Researcher: How does a binder grip a surface where acidic and basic side chains lie among alanines, a glycine and exposed backbone? That is the problem on this DUF427 domain-containing protein from Paracoccaceae, and our binder is a nanobody.

Target: MASDIRIRKVPGRWVVRSDGAVLAETADALELEEDTLAPIILFPREDVAMAFLDAEGREDRALGTTQHFALVDASTTTPAVAWSVETPHADAARLAGHIAFDMRKVTVERL

Starting nanobody: EVQLVESGGGLVQAGGSLRLSCVASGILIKDDDLAWYRQPPGNERDWVATIQGKLANYADSVKGRFTVSRDNAKNTLYLQMNSLEPEDTATYYCWDIDSKIWGQGTLVTVSS

Here is the predicted structure of the unmutated complex.
Amino acid sequence: MASDIRIRKVPGRWVVRSDGAVLAETADALELEEDTLAPIILFPREDVAMAFLDAEGREDRALGTTQHFALVDASTTTPAVAWSVETPHADAARLAGHIAFDMRKVTVERL
Amino acid sequence: EVQLVESGGGLVQAGGSLRLSCVASGILIKDDDLAWYRQPPGNERDWVATIQGKLANYADSVKGRFTVSRDNAKNTLYLQMNSLEPEDTATYYCWDIDSKIWGQGTLVTVSS
């Protein structure tokens, strides 16, 4: 539930990679924790290579209206690789302008 | 006692401008992340803008028309609203994300 979320700035430089390509790199990452779910690392949109991400749908979620993205590279399109909260509810206001990545589909790591 | 007090709302014609202020007391806002929300009559509070340091983000419905800013010397958050539309009619609230404090709200009415 949204009332059980924590969003904090995390230290270090973080990167997102897919097949060697860097999709994002930032020193200003956020960490989202929801209940007992694994933490999610989010990247300021300005630090994300948005040209590789195609918008594919929106849905209303507990955090706010969420935009989903597919990853498009030279040879493939991978659905549901990333998402952003476009209209955050108050407890998620800090997520505005940030992109989260599905760690099962891309590599998110701290350098 | 920590308080956020909004002001600057009022009645304005479509196409007009207003600047809203949110003055903080009992805390300094210079290190806080802050947001504006608005509540149209009979509806839930909707996100308008977030400011994190110098980074500002806006709802699509207000991009290019609204600007959020802060003046740390005056301990004040601002929302400059230009090219106002009747759909902007709402009570506007400031939200201090770090301290989890809402202001009391200021009413903006935009007539056609």

Modeller: Every structure here is computed, and each effect on binding comes from a calculation, not an experiment. Numbering runs sequentially along each chain, without an antibody scheme. Each design makes swaps in the template, the best nanobody so far.

Researcher: Take Asp33Leu/Asp98Asn. These aspartates, in CDR1 and CDR3, both form salt bridges with target Arg94.

Modeller: Predicted affinity falls sharply, and no reliable binding pose emerges. Removing both negative charges probably leaves the arginine without a partner, though neither swap can be blamed individually.

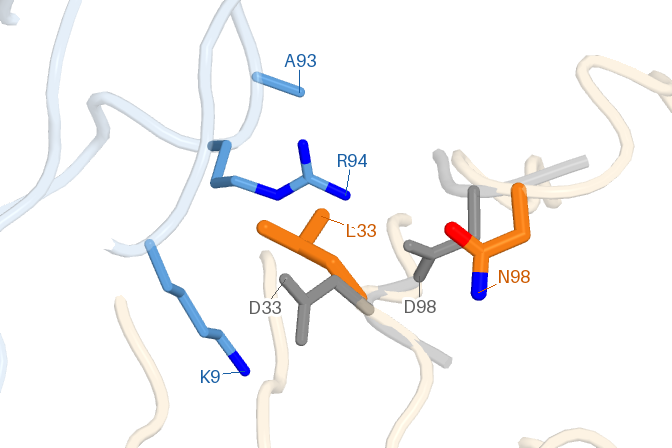
Asp33Leu/Asp98Asn near target Lys9, Ala93 and Arg94, with old side chains gray, new ones orange and target residues blue. These views use one predicted model apiece and draw its polar contacts as dashes; the text follows the consensus of the predictions, so the two can differ.

Researcher: What about Ile97Leu in CDR3? The isoleucine rests against target Ala93.

Modeller: Predicted affinity is essentially unchanged, so the template stays. Leucine touches both Ala93 and Arg94, and one branched hydrocarbon seems to serve as well as the other.

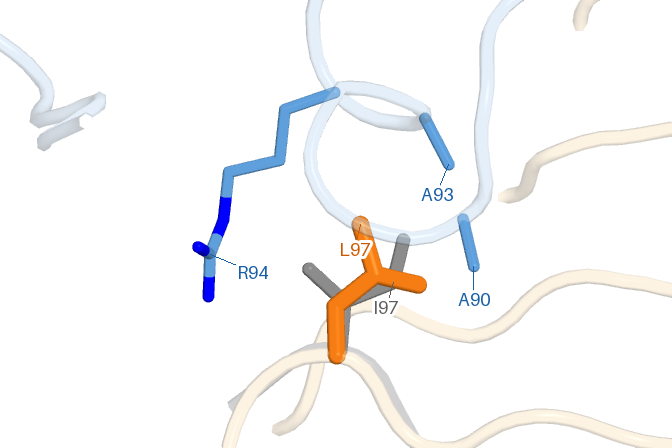
Ile97Leu beside target Ala90, Ala93 and Arg94.

Researcher: In CDR2, Asn57 lies against target Ala96. How does Asn57Thr fare?

Modeller: The modelled interaction gets weaker. Threonine touches target Ala96 and Gly97, so lost contact doesn't explain it. Asn57 stays.

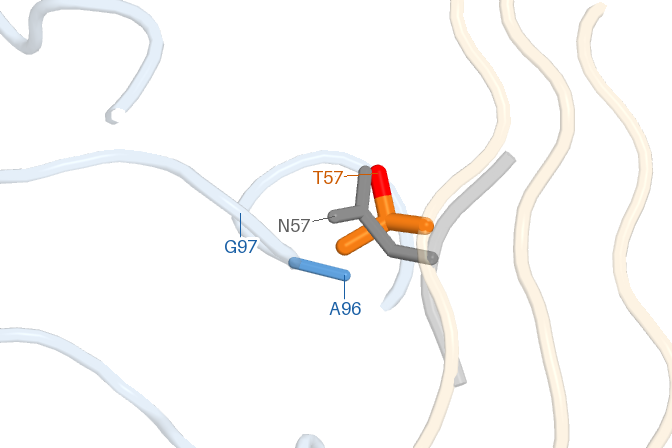
Asn57Thr beside target Ala96 and Gly97.

Researcher: And Ile97Thr, at the contact with target Ala93?

Modeller: That is expected to reduce affinity. Threonine hydrogen-bonds to target Arg94, and binder Asp33 gains a salt bridge with target Lys9, but the Ala93 packing goes. Given leucine's result, nonpolar contact seems more valuable here.

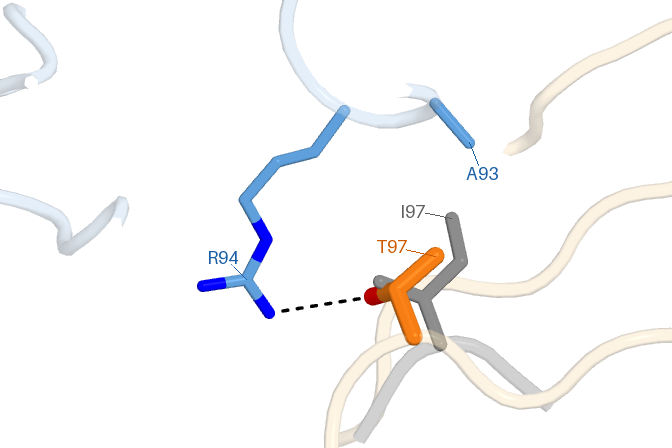
Ile97Thr beside target Ala93 and Arg94.

Researcher: Gln52Asn shortens a CDR2 side chain that leans on target Arg94. What happens?

Modeller: Predicted affinity rises, and this becomes the template. Asparagine only grazes target Arg94 and Ala96, while binder Asp33 gains the bridge to target Lys9. A shorter side chain may let its neighbours settle, although that bridge also appears with Ile97Thr and is no full explanation.

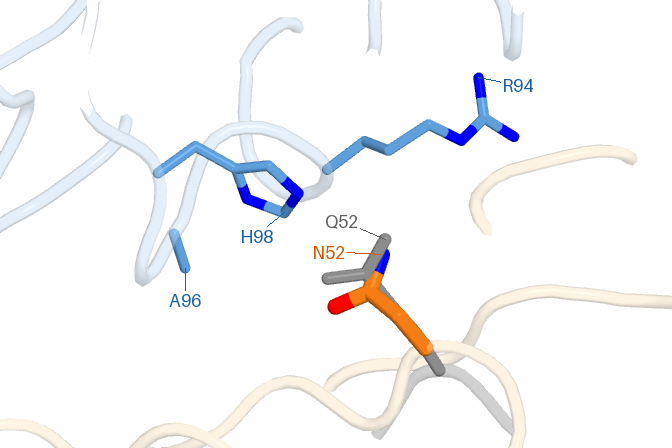
Gln52Asn near target Arg94, Ala96 and His98.

Researcher: What of Leu55Arg, also in CDR2? The leucine touches target Glu46.

Modeller: The modelled interaction gets stronger, so Arg55 is carried forward. It forms salt bridges with target Asp28, Glu46 and Asp47, and lies against Pro44 and Glu46. A long, positive side chain plausibly suits this acidic cluster better than a hydrocarbon does.

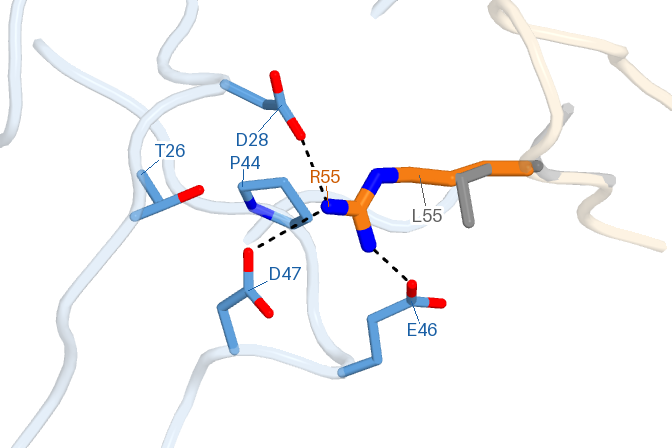
Leu55Arg among target Asp28, Pro44, Glu46 and Asp47.

Researcher: Consider Thr50Trp/Arg55Asn. Thr50, in CDR2, hydrogen-bonds to the backbone of target Ala93, and Arg55 holds those bridges.

Modeller: Predicted affinity falls steeply, with no dependable pose. Tryptophan may crowd the target helix, and asparagine lacks the charge for the acids; either could be responsible.

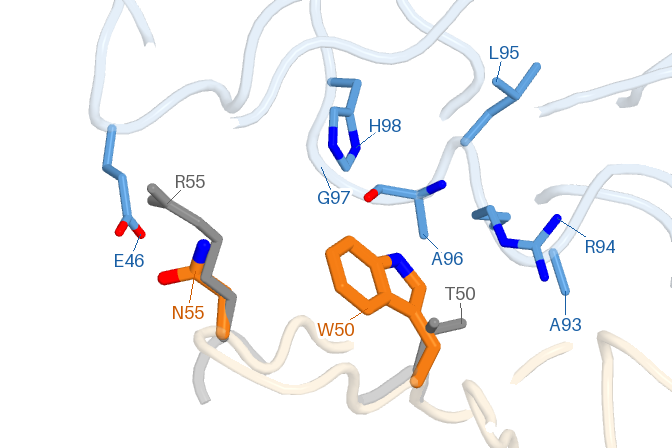
Thr50Trp/Arg55Asn near target Glu46, Ala93, Arg94 and Ala96.

Researcher: How about Asn52Phe? The asparagine just brushes target Arg94, Ala96 and His98.

Modeller: The swap is expected to reduce affinity. The ring meets target His98, but binder Arg55 stops packing against target Glu46, and binder Asp60 comes near the like-charged target Glu86. The bulk probably nudges the nanobody out of position.

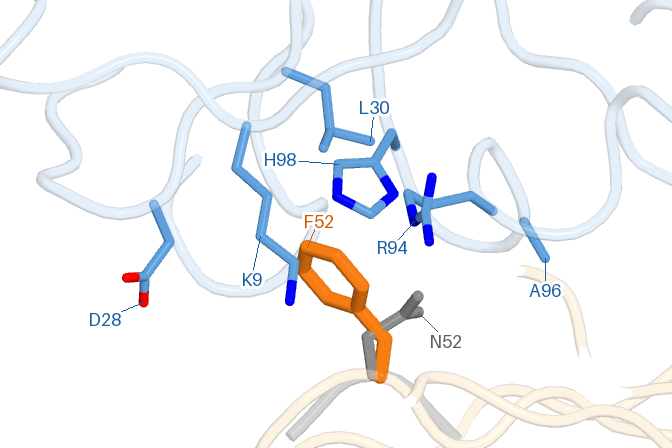
Asn52Phe near target Arg94, Ala96 and His98.

Researcher: And Asn52Val/Asn57Tyr? Asn52 makes those faint contacts, while Asn57 now touches target Ala96 and Gly97 and hydrogen-bonds to the Ala96 backbone.

Modeller: Predicted affinity rises, and both swaps enter the template. Valine sits against target Arg94. Tyrosine covers target Glu46, Ala96, Gly97 and His98 and hydrogen-bonds to Glu46, while binder Arg55 gives up its packing there. Broader coverage probably helps, but the credit belongs to the pair.

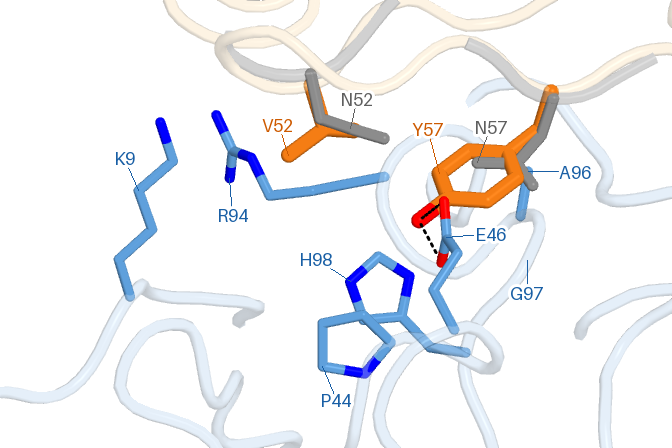
Asn52Val/Asn57Tyr near target Glu46, Arg94, Ala96, Gly97 and His98.

Researcher: What does Tyr57Asp do to that contact, spanning target Glu46 and Ala96 to His98?

Modeller: The modelled interaction weakens. Aspartate reaches only Ala96, and binder Val52 leaves target Arg94. Binder Arg55 gains a backbone hydrogen bond to target Gly97 but loses Asp28 and Pro44. A short acid seems a poor substitute for a ring beside Glu46.

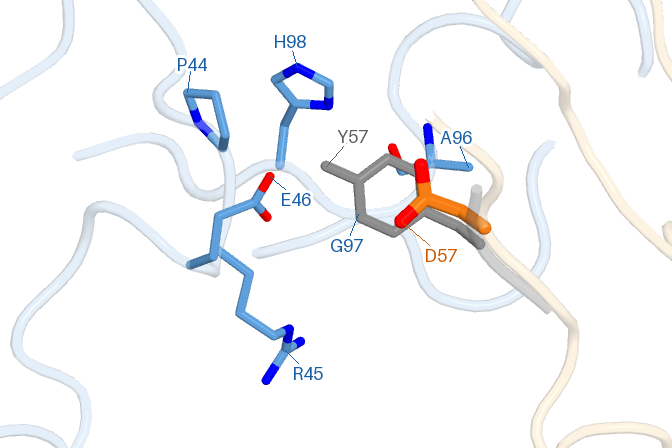
Tyr57Asp near target Glu46, Ala96, Gly97 and His98.

Researcher: Take Thr50Gly/Arg55Thr. Thr50 bonds to target Ala93 and touches Ala96; Arg55 bridges the acidic cluster.

Modeller: Together they are expected to reduce affinity greatly. Glycine makes no lasting contact, and Thr55 offers just a hydrogen bond to target Glu46. A new bridge from binder Asp60 to target Arg58 apparently cannot compensate.

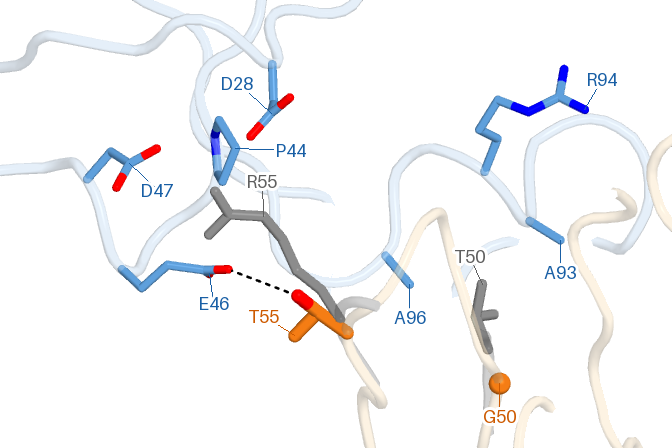
Thr50Gly/Arg55Thr near target Asp28, Glu46, Asp47, Ala93 and Ala96.

Researcher: What about Val52Trp, where valine meets target Arg94?

Modeller: Predicted affinity falls a long way. The nanobody docks differently, with tryptophan against target Asp47, Val48 and Ala49. As with phenylalanine, the original position seems too tight for a ring.

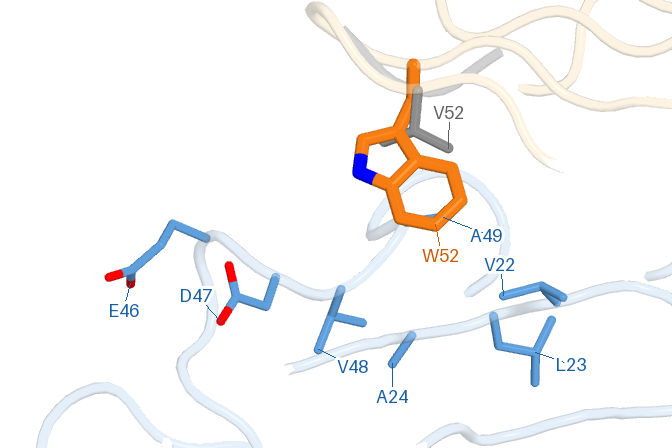
Val52Trp with target Asp47, Val48 and Ala49.

Researcher: And Tyr57Val/Asp98Gly? Tyr57 reaches from target Glu46 to His98, and Asp98 pairs with target Arg94.

Modeller: The modelled interaction gets much weaker. Val57 retains only target Ala96 and Gly97, Gly98 has no stable partner, and binder Arg55 loses target Asp47. Giving up both ring and charge is the likely cost, in unknown shares.

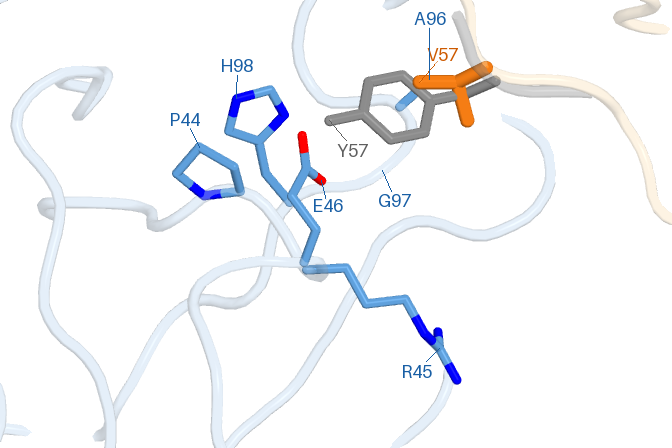
Tyr57Val near target Glu46, Ala96, Gly97 and His98.

Researcher: How does Thr50Leu fare alone, at the hydrogen bond to target Ala93?

Modeller: Predicted affinity falls heavily. Leucine touches target Arg94 and Ala96, but its side chain cannot hydrogen-bond. Binder Tyr37 and Tyr57 also lose their bonds to target Ala90 and Glu46, respectively. This spot appears to need threonine's small size, its hydroxyl, or both.

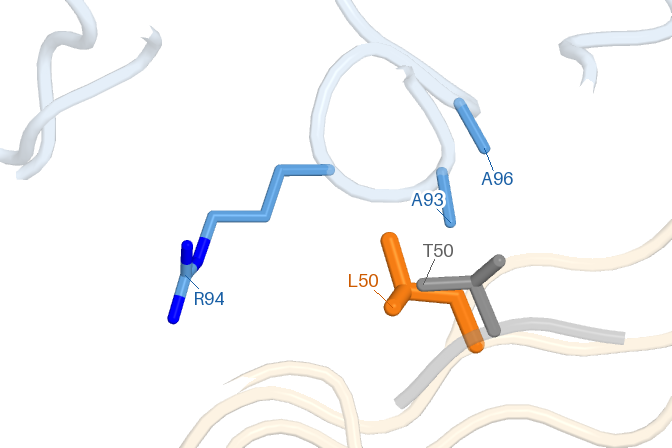
Thr50Leu beside target Ala93, Arg94 and Ala96.

Researcher: Consider Ala35Arg/Trp95Val. Ala35, in CDR1, skims target Ala93; Trp95, in CDR3, covers target Ala90 and bonds to its backbone.

Modeller: A large fall in affinity is predicted, and the model finds no convincing pose. Arginine may not fit, while valine can supply neither tryptophan's surface nor its side-chain hydrogen bond.

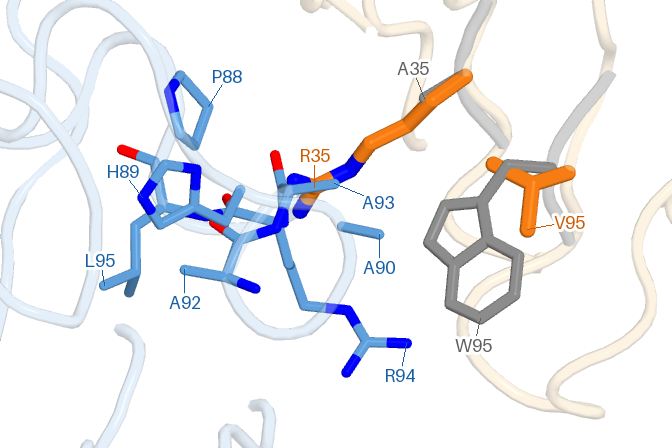
Ala35Arg/Trp95Val near target His89, Ala90, Ala93 and Arg94.

Researcher: What of Tyr57Phe/Asp98His? The tyrosine hydrogen-bonds to target Glu46, and the aspartate bridges to target Arg94.

Modeller: The modelled interaction becomes far weaker, and the pose changes. Binder Phe57 lands around target Val22 and Val48, and binder His98 on target Ala51. Losing both polar links may unseat the nanobody, so the hydroxyl's own worth remains unclear.

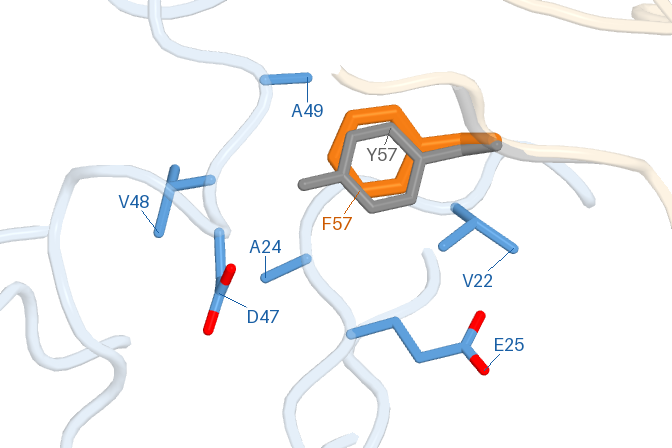
Tyr57Phe with target Val22, Ala24, Asp47 and Val48.

Researcher: Val52Asp puts an acid where valine touches target Arg94. What follows?

Modeller: Predicted affinity falls. Aspartate forms no bridge to Arg94 and scarcely reaches target Lys9. Binder Lys54 gains a bridge to target Asp28, but binder Tyr57 loses target Glu46. An unpaired charge here probably costs more than it returns.

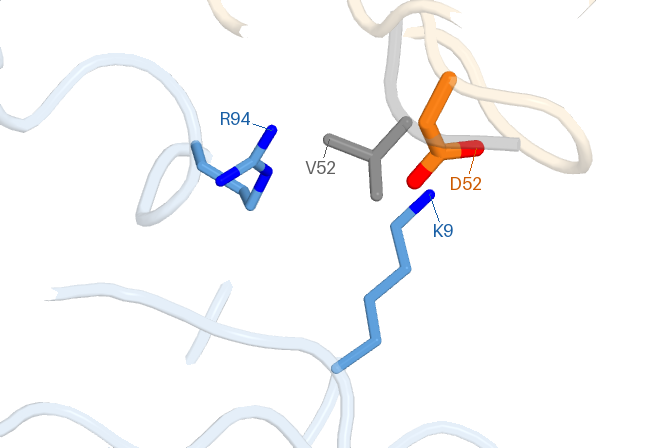
Val52Asp near target Lys9 and Arg94.

Researcher: And Thr50Leu/Val52Glu, replacing the bond to target Ala93 and the contact with target Arg94?

Modeller: This is expected to reduce affinity substantially. Leu50 touches target Arg94 and Ala96, Glu52 meets target Lys9 without a salt bridge, and binder Tyr57 loses target Glu46. Thr50Leu alone could account for a large drop, and glutamate offers no rescue.

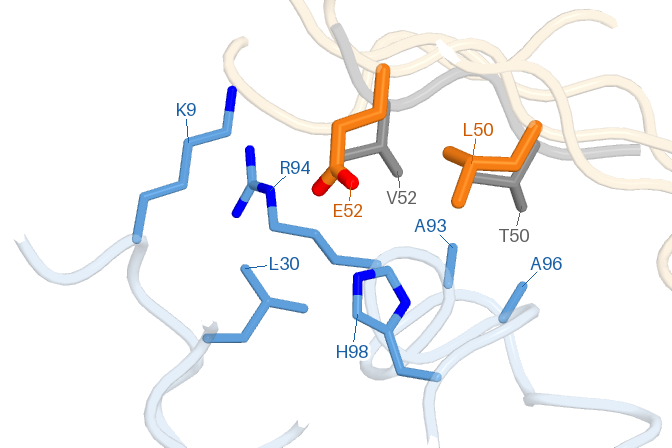
Thr50Leu/Val52Glu near target Lys9, Ala93, Arg94 and Ala96.

Researcher: Which design comes out best overall?

Modeller: The one carrying Gln52Val/Leu55Arg/Asn57Tyr, all in CDR2. Its modelled interaction is much stronger than the starting nanobody's, and its interface is confidently predicted.

Final nanobody: EVQLVESGGGLVQAGGSLRLSCVASGILIKDDDLAWYRQPPGNERDWVATIVGKRAYYADSVKGRFTVSRDNAKNTLYLQMNSLEPEDTATYYCWDIDSKIWGQGTLVTVSS

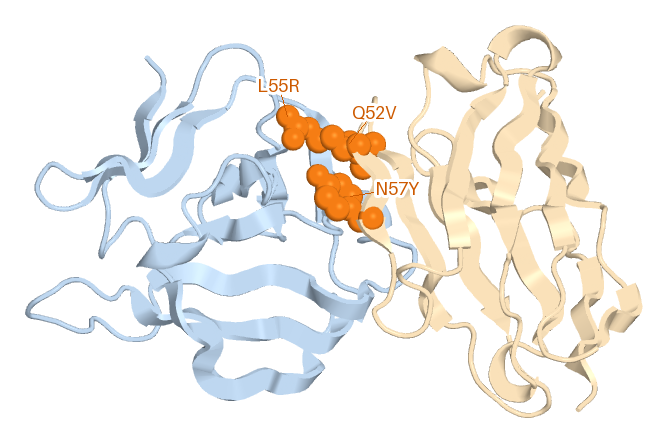
The final complex, with the target pale blue, the nanobody pale orange and side chains that differ from the start as orange spheres.

Researcher: So what does this target want from a binder?

Modeller: The predictions favor matched charges around a close-fitting centre. Binder Arg55 supplies positive charge to target Asp28, Glu46 and Asp47. Binder Asp33 and Asp98 supply negative charge to target Arg94, with Asp33 also reaching Lys9, although their individual worth is unresolved.

Between these, the predictions favor a small hydrogen-bonding threonine at binder position 50, a compact uncharged residue at 52, tyrosine at 57 and a branched hydrocarbon at 97. Binder Trp95 and the framework's Tyr37, Trp47 and Trp102 cover the target stretch from Pro88 to Ala96, with Tyr37 and Trp95 bonding to its backbone; those framework residues are never varied.

The changes to avoid, by these predictions, are extra bulk at binder position 50, rings or acids at 52, an acid at 57, threonine at 97, and swaps that strip away the salt bridges.